Designing a nanobody against a nucleotidyltransferase domain

The starting design is a 119-residue nanobody modelled against a polymerase beta nucleotidyltransferase domain-containing protein from an unclassified Planctomycetota bacterium. Nothing is measured in the lab: both the structures and the effect of each change come from computer prediction.

Target sequence: MEKNNYLCNYDFSQYSQLIAVYLFGSRAAGKERPDTDIDIALIVDDDFSFIQNYDLPLVISSKLESITECKVDVVLFHKMDPLLQTEIRTKGKLIFVSDKEKLKKIFFKAGREFEDYLKLHKYYIRALKKRYIVHG

Starting nanobody: QVQLQESGGGLVQAGGSLRLSCAASGSTSSIRSMGWYRQAPGKLRELVAAIFSSGRLDYADSVKGRFTISRDNAKNTVYLQMNSLKAEDTAVYYCNAATLTGYIFRSYWGQGTQVTVSS

In silico complex, binder last:
């Protein structure tokens, strides 16, 4: 809980491209120990250039570890697979938001992509079962 | 995944110079920035200087013009040249490396090296 307070007090607003920050994993679920890793998802504007702006997640990672003294994993929401994106959207804890309307649009798009992922995943699992049942 | 080893700390008189070194080993191809933080007794750890794979350099305002960070990519080693040292520079200096593996950004720290500036 004390480490989560440091996260909430960190000034994320200094990063103009940052739309929102989510805590996820065991700390978002309230299952952490004092030394538990901190998992942070960054949500950035649609025009964010990951090649030109990789410095931002690096800076955030080091700064947060310097103040929390815990291991901090920082991820870019937009680069994650749909399953992890959905975990963040449904079970994550919001710790910063700069633009709620943009966040809603980003999450709506991620939800549609997750539905497409589920259709493809079901097809793949069916194909695997068909292959193994027929041959084995 | 990344181990960092600092060297070069010690006792020096005000106005003097020291050069810190930090060698990285392990999964060094994932490193995207390296730098130095410091922590004085009773204070929070603060950034001193950082060098990014993009070529960008960051310095704390308190050390601009006196400290210079540089990197030897062939040796995976970062250096901090500290000139015109002041008593307020007394601290434990920690090497930092930030990595990107897949889509996960992490950072790693050395064990620290003491710098003591006497008058």
């Amino acid at each position: 809980m004390e480490k989560n307070n440091y996260l909430c007090n960190y000034d994320f607003s200094q990063y103009s491209q940052l739309i929102a920050v989510y805590l996820f994993g065991s700390r978002a679920a309230g299952k952490e120990r004092p030394d538990t890793d901190i998992d942070i998802a960054l949500i950035v504007d649609d025009d964010f250039s990951f090649i030109q702006n990789y410095d931002l997640p690096l800076v955030i990672s080091s700064k947060l570890e310097s103040i929390t003294e815990c291991k901090v994993d920082v991820v870019l929401f937009h680069k994650m697979d749909p399953l992890l994106q959905t975990e963040i959207r449904t079970k994550g804890k919001l710790i910063f938001v700069s633009d709620k309307e943009k966040l809603k649009k980003i999450f709506f798009k991620a939800g549609r992509e997750f539905e497409d992922y589920l259709k493809l995943h079901k097809y793949y699992i069916r194909a695997l079962k068909k292959r193994y049942i027929v041959h084995g | 995944q990344v181990q960092l080893q600092e060297s070069g700390g010690g006792l020096v008189q005000a106005g003097g110079s020291l050069r810190l070194s930090c060698a990285a080993s392990g999964s060094t191809s994932s490193i995207r920035s390296m730098g130095w933080y410091r922590q004085a007794p009773g204070k929070l750890r603060e950034l001193v200087a950082a060098i990014f794979s993009s070529g960008r350099l960051d310095y704390a305002d308190s050390v601009k013009g006196r400290f210079t960070i540089s990197r030897d990519n062939a040796k995976n080693t970062v250096y901090l040249q500290m000139n015109s040292l002041k008593a307020e520079d007394t601290a434990v200096y920690y090497c930092n490396a930030a990595t990107l593996t897949g889509y996960i950004f992490r950072s790693y720290w050395g064990q620290g090296t003491q710098v003591t500036v006497s008058s």

Residues are numbered sequentially along each chain, not by an antibody scheme. The nanobody lies across a target helix running from about D55 to S66 and a strand from V72 to L76. Its CDR2 loop meets the D55 end of the helix, while framework residues Y37, R45 and W109 cover the other end. CDR3 spans helix and strand, and its R106 forms a salt bridge with target D73. Each trial changes the reference, meaning the best design so far.

1. The first trial changes F to I at position 52 in CDR2, where the ring rests against target D55, L58 and V59. The variant is predicted to bind much worse. I52 only grazes D55, and binder S107 loses its packing against target S62. Isoleucine branches close to the backbone, which may keep it from fitting this surface.

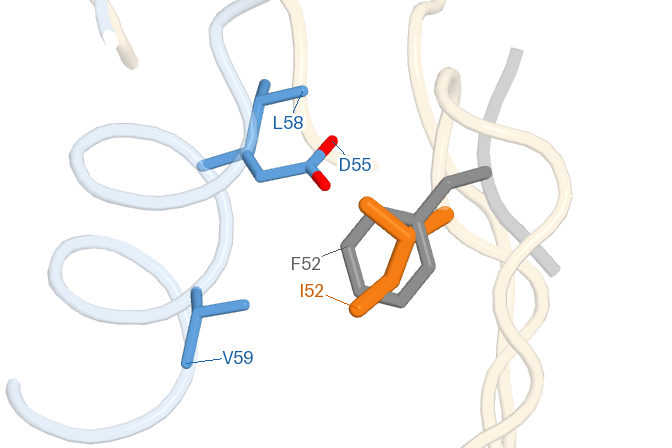
F to I at position 52 beside target D55, L58 and V59, with the old side chain gray, the new one orange and target residues blue. Only one of the repeated predictions is pictured each time, with dashes for its possible hydrogen bonds; the text follows the consensus of the predictions, so the two can differ.

2. Binder Y103 in CDR3 lies against target V75, M80 and L84. Changing Y to R at position 103 is expected to reduce affinity sharply. The model cannot place the variant with confidence. A positive charge may be unwelcome on this nonpolar patch, with target K79 close by.

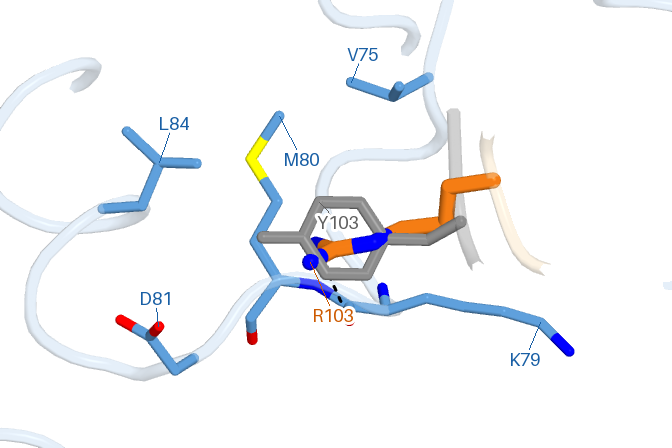
Y to R at position 103, with target V75, K79, M80, D81 and L84.

3. In CDR1, R32 leans on target L58. The change from R to I at position 32 is predicted to destabilize the complex greatly. No reliable binding geometry emerges. Perhaps arginine's long, flexible chain reaches L58 where a shorter one cannot.

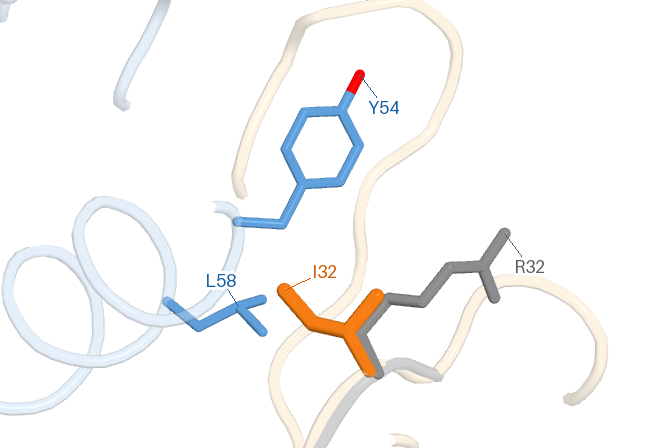
R to I at position 32, overlaid on the earlier design's pose, with target Y54 and L58.

4. Next comes N to S at position 96, a CDR3 residue that hydrogen-bonds to target S62. This design is predicted to bind far worse, and its placement is uncertain. Serine can also form hydrogen bonds, but it may be too short to make this one.

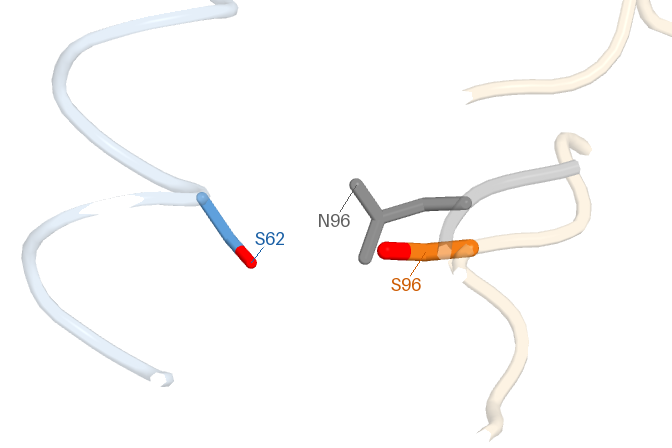
N to S at position 96, with target S62.

5. This trial changes F to L at position 52, replacing the ring that touches target D55, L58 and V59. The change is expected to enhance affinity, and the variant becomes the reference. L52 keeps D55 and V59 but gives up L58, while the backbones of binder S53 and S54 gain hydrogen bonds to D55. Leucine is smaller than phenylalanine and branches farther out than isoleucine, so it plausibly lets the loop settle closer.

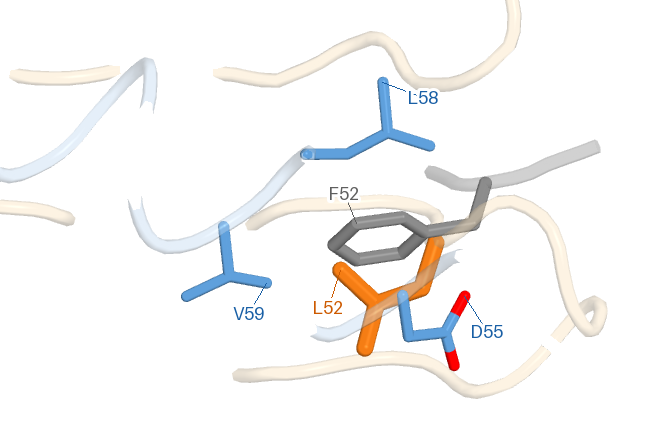
F to L at position 52, with target D55, L58 and V59.

6. The contact between binder R32 and target L58 is tested by changing R to N at position 32. A large loss of affinity is expected, and the model finds no convincing pose. Both a polar and a nonpolar replacement fare badly, suggesting that arginine's length or charge matters.

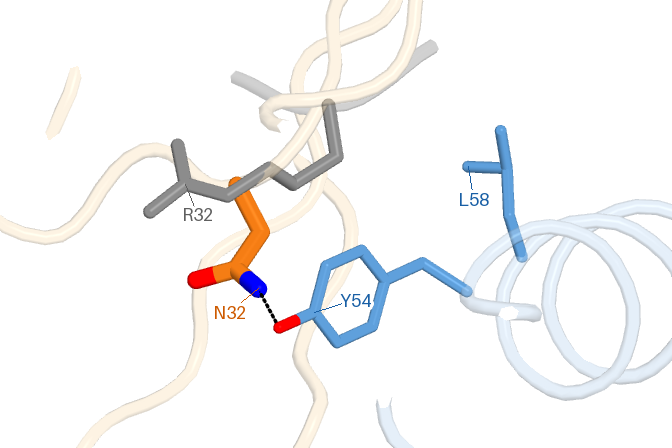
R to N at position 32, with target Y54 and L58.

7. Binder S54 hydrogen-bonds to target D55 through both backbone and side chain. With S to G at position 54, the nanobody is predicted to bind worse. G54 makes no lasting contact, although binder Y103 gains packing against target M80 and L84. Removing the hydroxyl and loosening the backbone probably weakens the hold on D55.

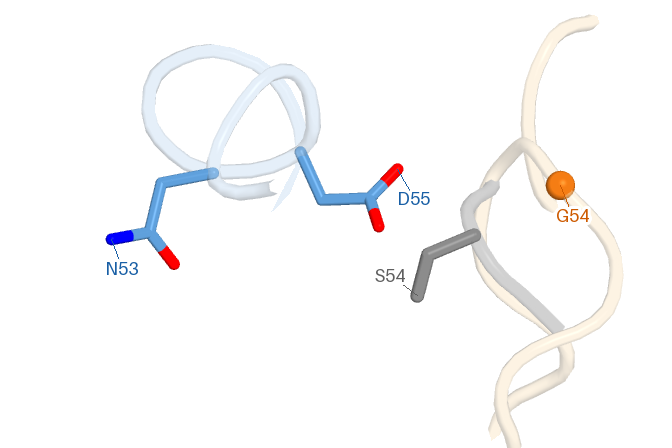
S to G at position 54, with target N53 and D55.

8. Binder F105 nestles among target Y54, P57, L58, V74 and L76, and pairs its backbone with that of V74. Changing F to W at position 105 is predicted to destabilize the complex severely. The variant has no dependable pose. The pocket between helix and strand seems too tight for a double ring.

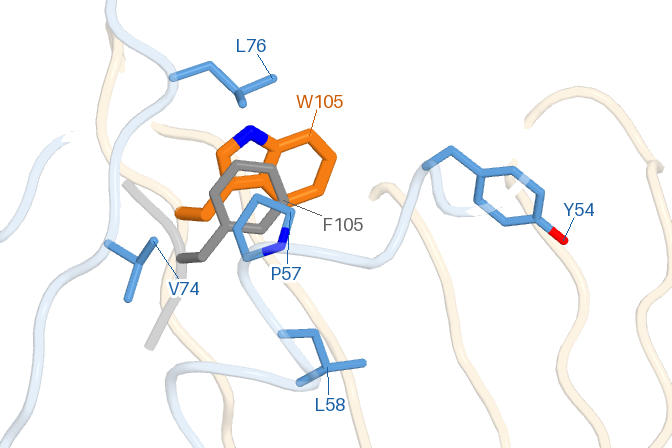
F to W at position 105, with target Y54, P57, L58, V74 and L76.

9. Here the change is N to H at position 96, the hydrogen-bond partner of target S62. Much weaker binding is predicted, with no trustworthy arrangement of the two proteins. Since smaller serine and larger histidine both do poorly, the site may need asparagine's particular reach and geometry.

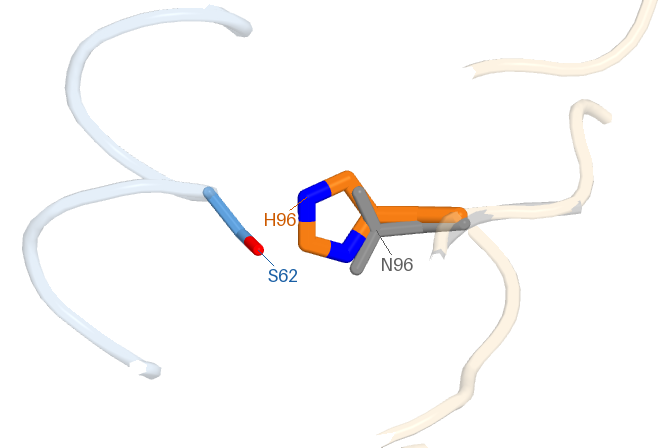
N to H at position 96, overlaid on the earlier design's pose, with target S62.

10. The methyl group of A98 in CDR3 touches target L58. The change from A to M at position 98 is expected to reduce affinity greatly. The model cannot settle on a pose, probably because there is little room for a long side chain against the helix.

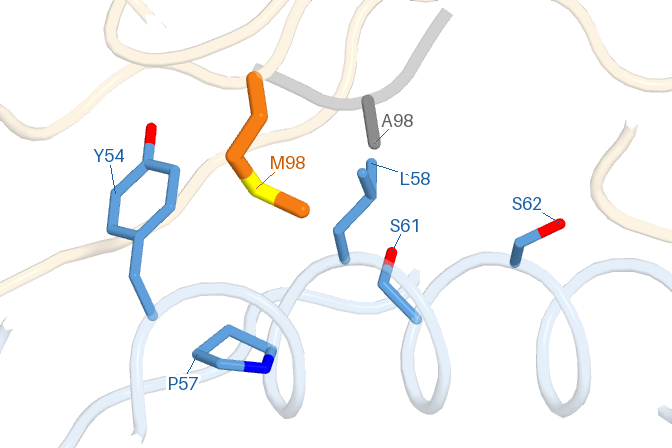
A to M at position 98, with target Y54, P57, L58, S61 and S62.

11. In the reference, L52 contacts target D55 and V59. After changing L to H at position 52, the design is predicted to bind far worse. Its position on the target is unresolved. A polar ring is likely a poor partner for nonpolar V59.

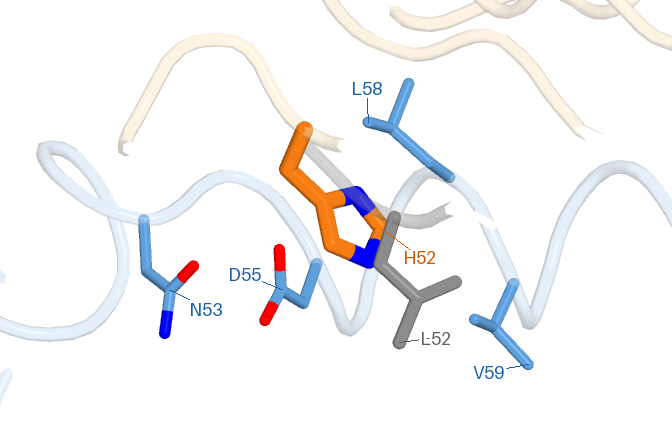
L to H at position 52, with target N53, D55, L58 and V59.

12. Changing L to A at position 52 shortens the side chain resting on target D55 and V59. This is predicted to destabilize the complex markedly, and no clear pose results. Alanine is nonpolar but presumably too small to fill the space.

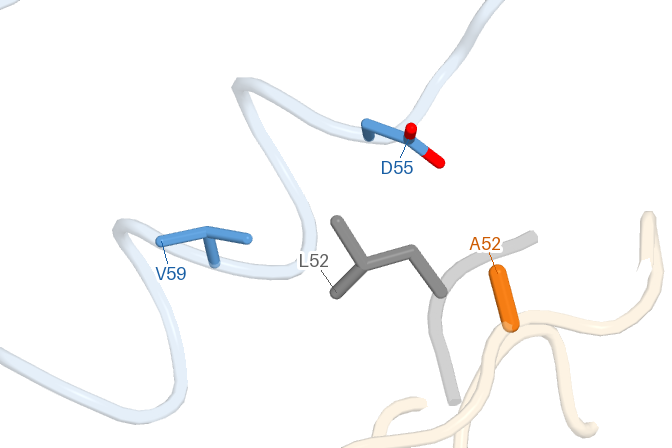
L to A at position 52, overlaid on the earlier design's pose, with target D55 and V59.

13. Binder I104 lies against D73 on the target strand. Changing I to V at position 104 leaves predicted affinity about the same, so the reference stays. V104 keeps D73 and also touches V75. Both residues suit an extended backbone, and isoleucine's extra carbon appears dispensable.

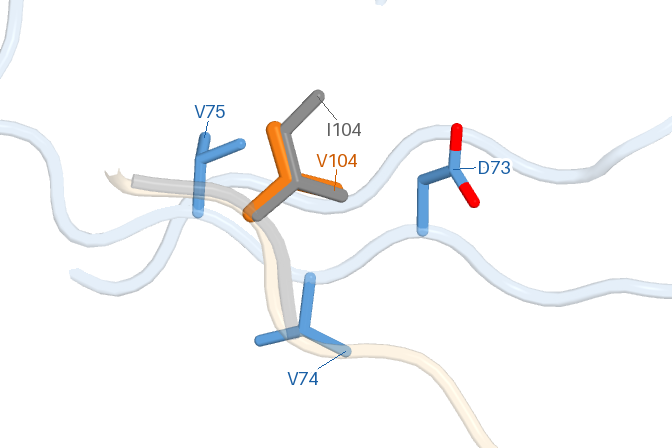
I to V at position 104, with target D73, V74 and V75.

14. With L to S at position 52, a hydroxyl-bearing residue replaces the leucine touching target D55 and V59. Affinity is expected to fall steeply. The model offers no credible complex, perhaps because serine supplies neither bulk nor a nonpolar surface.

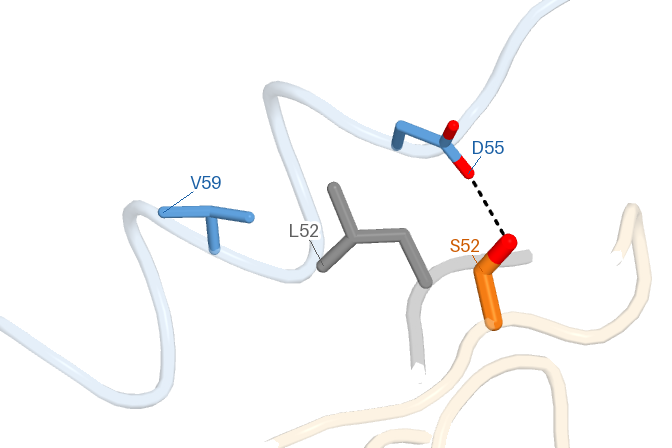
L to S at position 52, with target D55 and V59.

15. In the reference, S107 of CDR3 hydrogen-bonds to target S61 and S62 and touches E65. Changing S to A at position 107 is predicted to stabilize the complex, making this the new reference. A107 packs against S62 and E65 without those hydrogen bonds. The contacts alone do not explain the gain, though a methyl group may be easier to bury than a hydroxyl that must shed water.

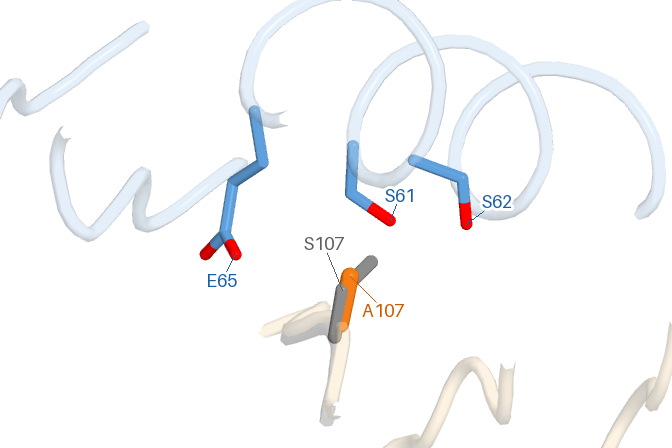
S to A at position 107, with target S61, S62 and E65.

16. The change from L to N at position 52 puts an amide in place of the leucine against target D55 and V59. The variant is predicted to bind much worse. N52 scarcely reaches D55. Binder S53 loses its hydrogen bond to D55, and binder S54 and Y37 lose contact with target N53 and S66, respectively, although binder I104 picks up V75. Asparagine resembles leucine in shape, so polarity is the likely problem.

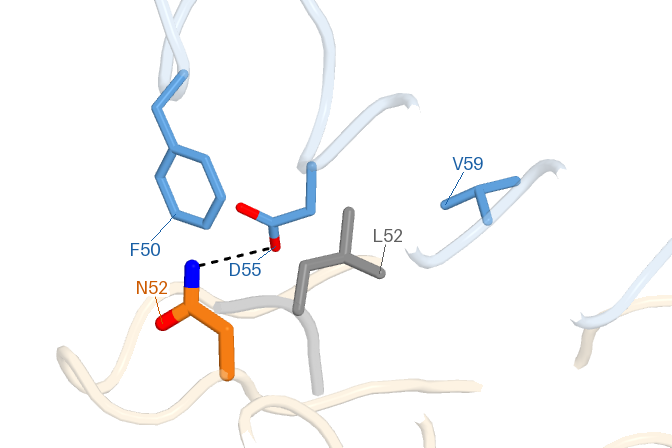
L to N at position 52, with target F50, D55 and V59.

17. Binder Y103 now rests against target K79. With Y to E at position 103, the nanobody is predicted to bind better, and this design becomes the reference. E103 only brushes target V74, V75, K79 and M80, so direct contacts do not account for the result. A loose attraction to K79 would fit the opposite effect of arginine, but no salt bridge appears, and arginine was tried in an earlier design.

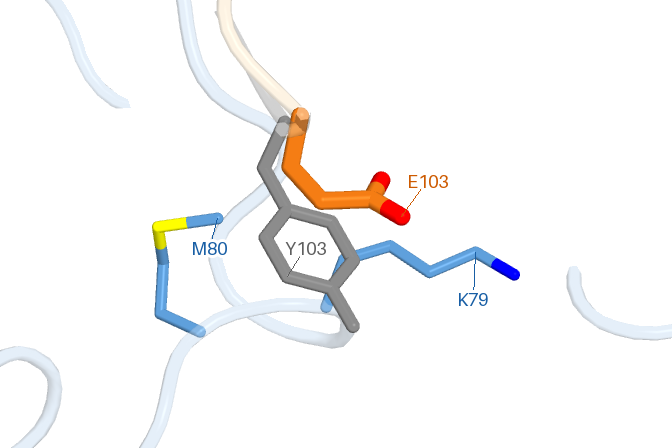
Y to E at position 103, with target K79 and M80.

18. Binder A107 sits against target S62 and E65. Changing A to W at position 107 is expected to reduce affinity drastically. The model cannot position this variant reliably. Serine and alanine both fit here, so tryptophan probably collides with the helix.

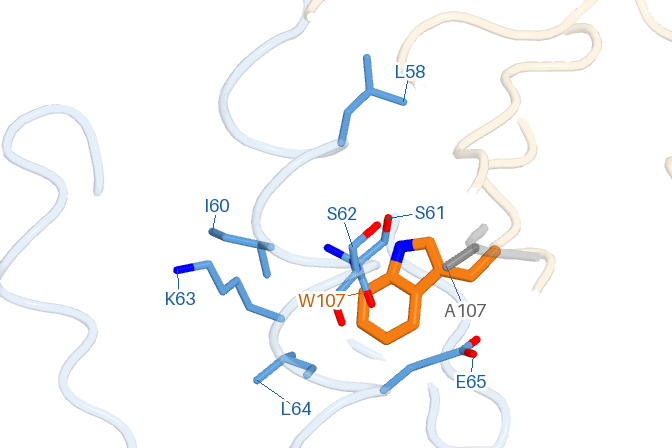
A to W at position 107, overlaid on the earlier design's pose, with target L58, S61, S62 and E65.

The best design comes from trial 17 and carries three changes: F to L at position 52, S to A at position 107 and Y to E at position 103. It is predicted to bind far better than the starting design, with a confidently modelled interface.

Final nanobody: QVQLQESGGGLVQAGGSLRLSCAASGSTSSIRSMGWYRQAPGKLRELVAAILSSGRLDYADSVKGRFTISRDNAKNTVYLQMNSLKAEDTAVYYCNAATLTGEIFRAYWGQGTQVTVSS

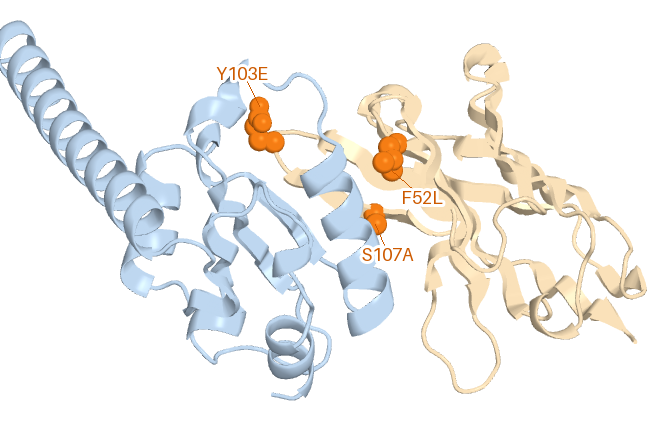
The whole final complex, with the target pale blue, the binder pale orange and the side chains that differ from the start as orange spheres.

Against this target, the predictions favor a close fit along the helix and its neighboring strand. Near target D55, they favor leucine at binder position 52 and serine at 54, in a loop that hydrogen-bonds to the aspartate. Smaller, polar or isoleucine replacements at 52 are best avoided. Along the helix, they favor R32 and a small A98 against target L58, N96 bonding to target S62, and alanine at 107. Between helix and strand they favor F105, with either isoleucine or valine beside it at 104. Extra bulk at 98, 105 or 107 is strongly disfavored, and position 103 prefers a negative charge to a positive one. The salt bridge from binder R106 to target D73 and the framework contacts with target E65 and S66 persist in the final model, but no trial tests them directly.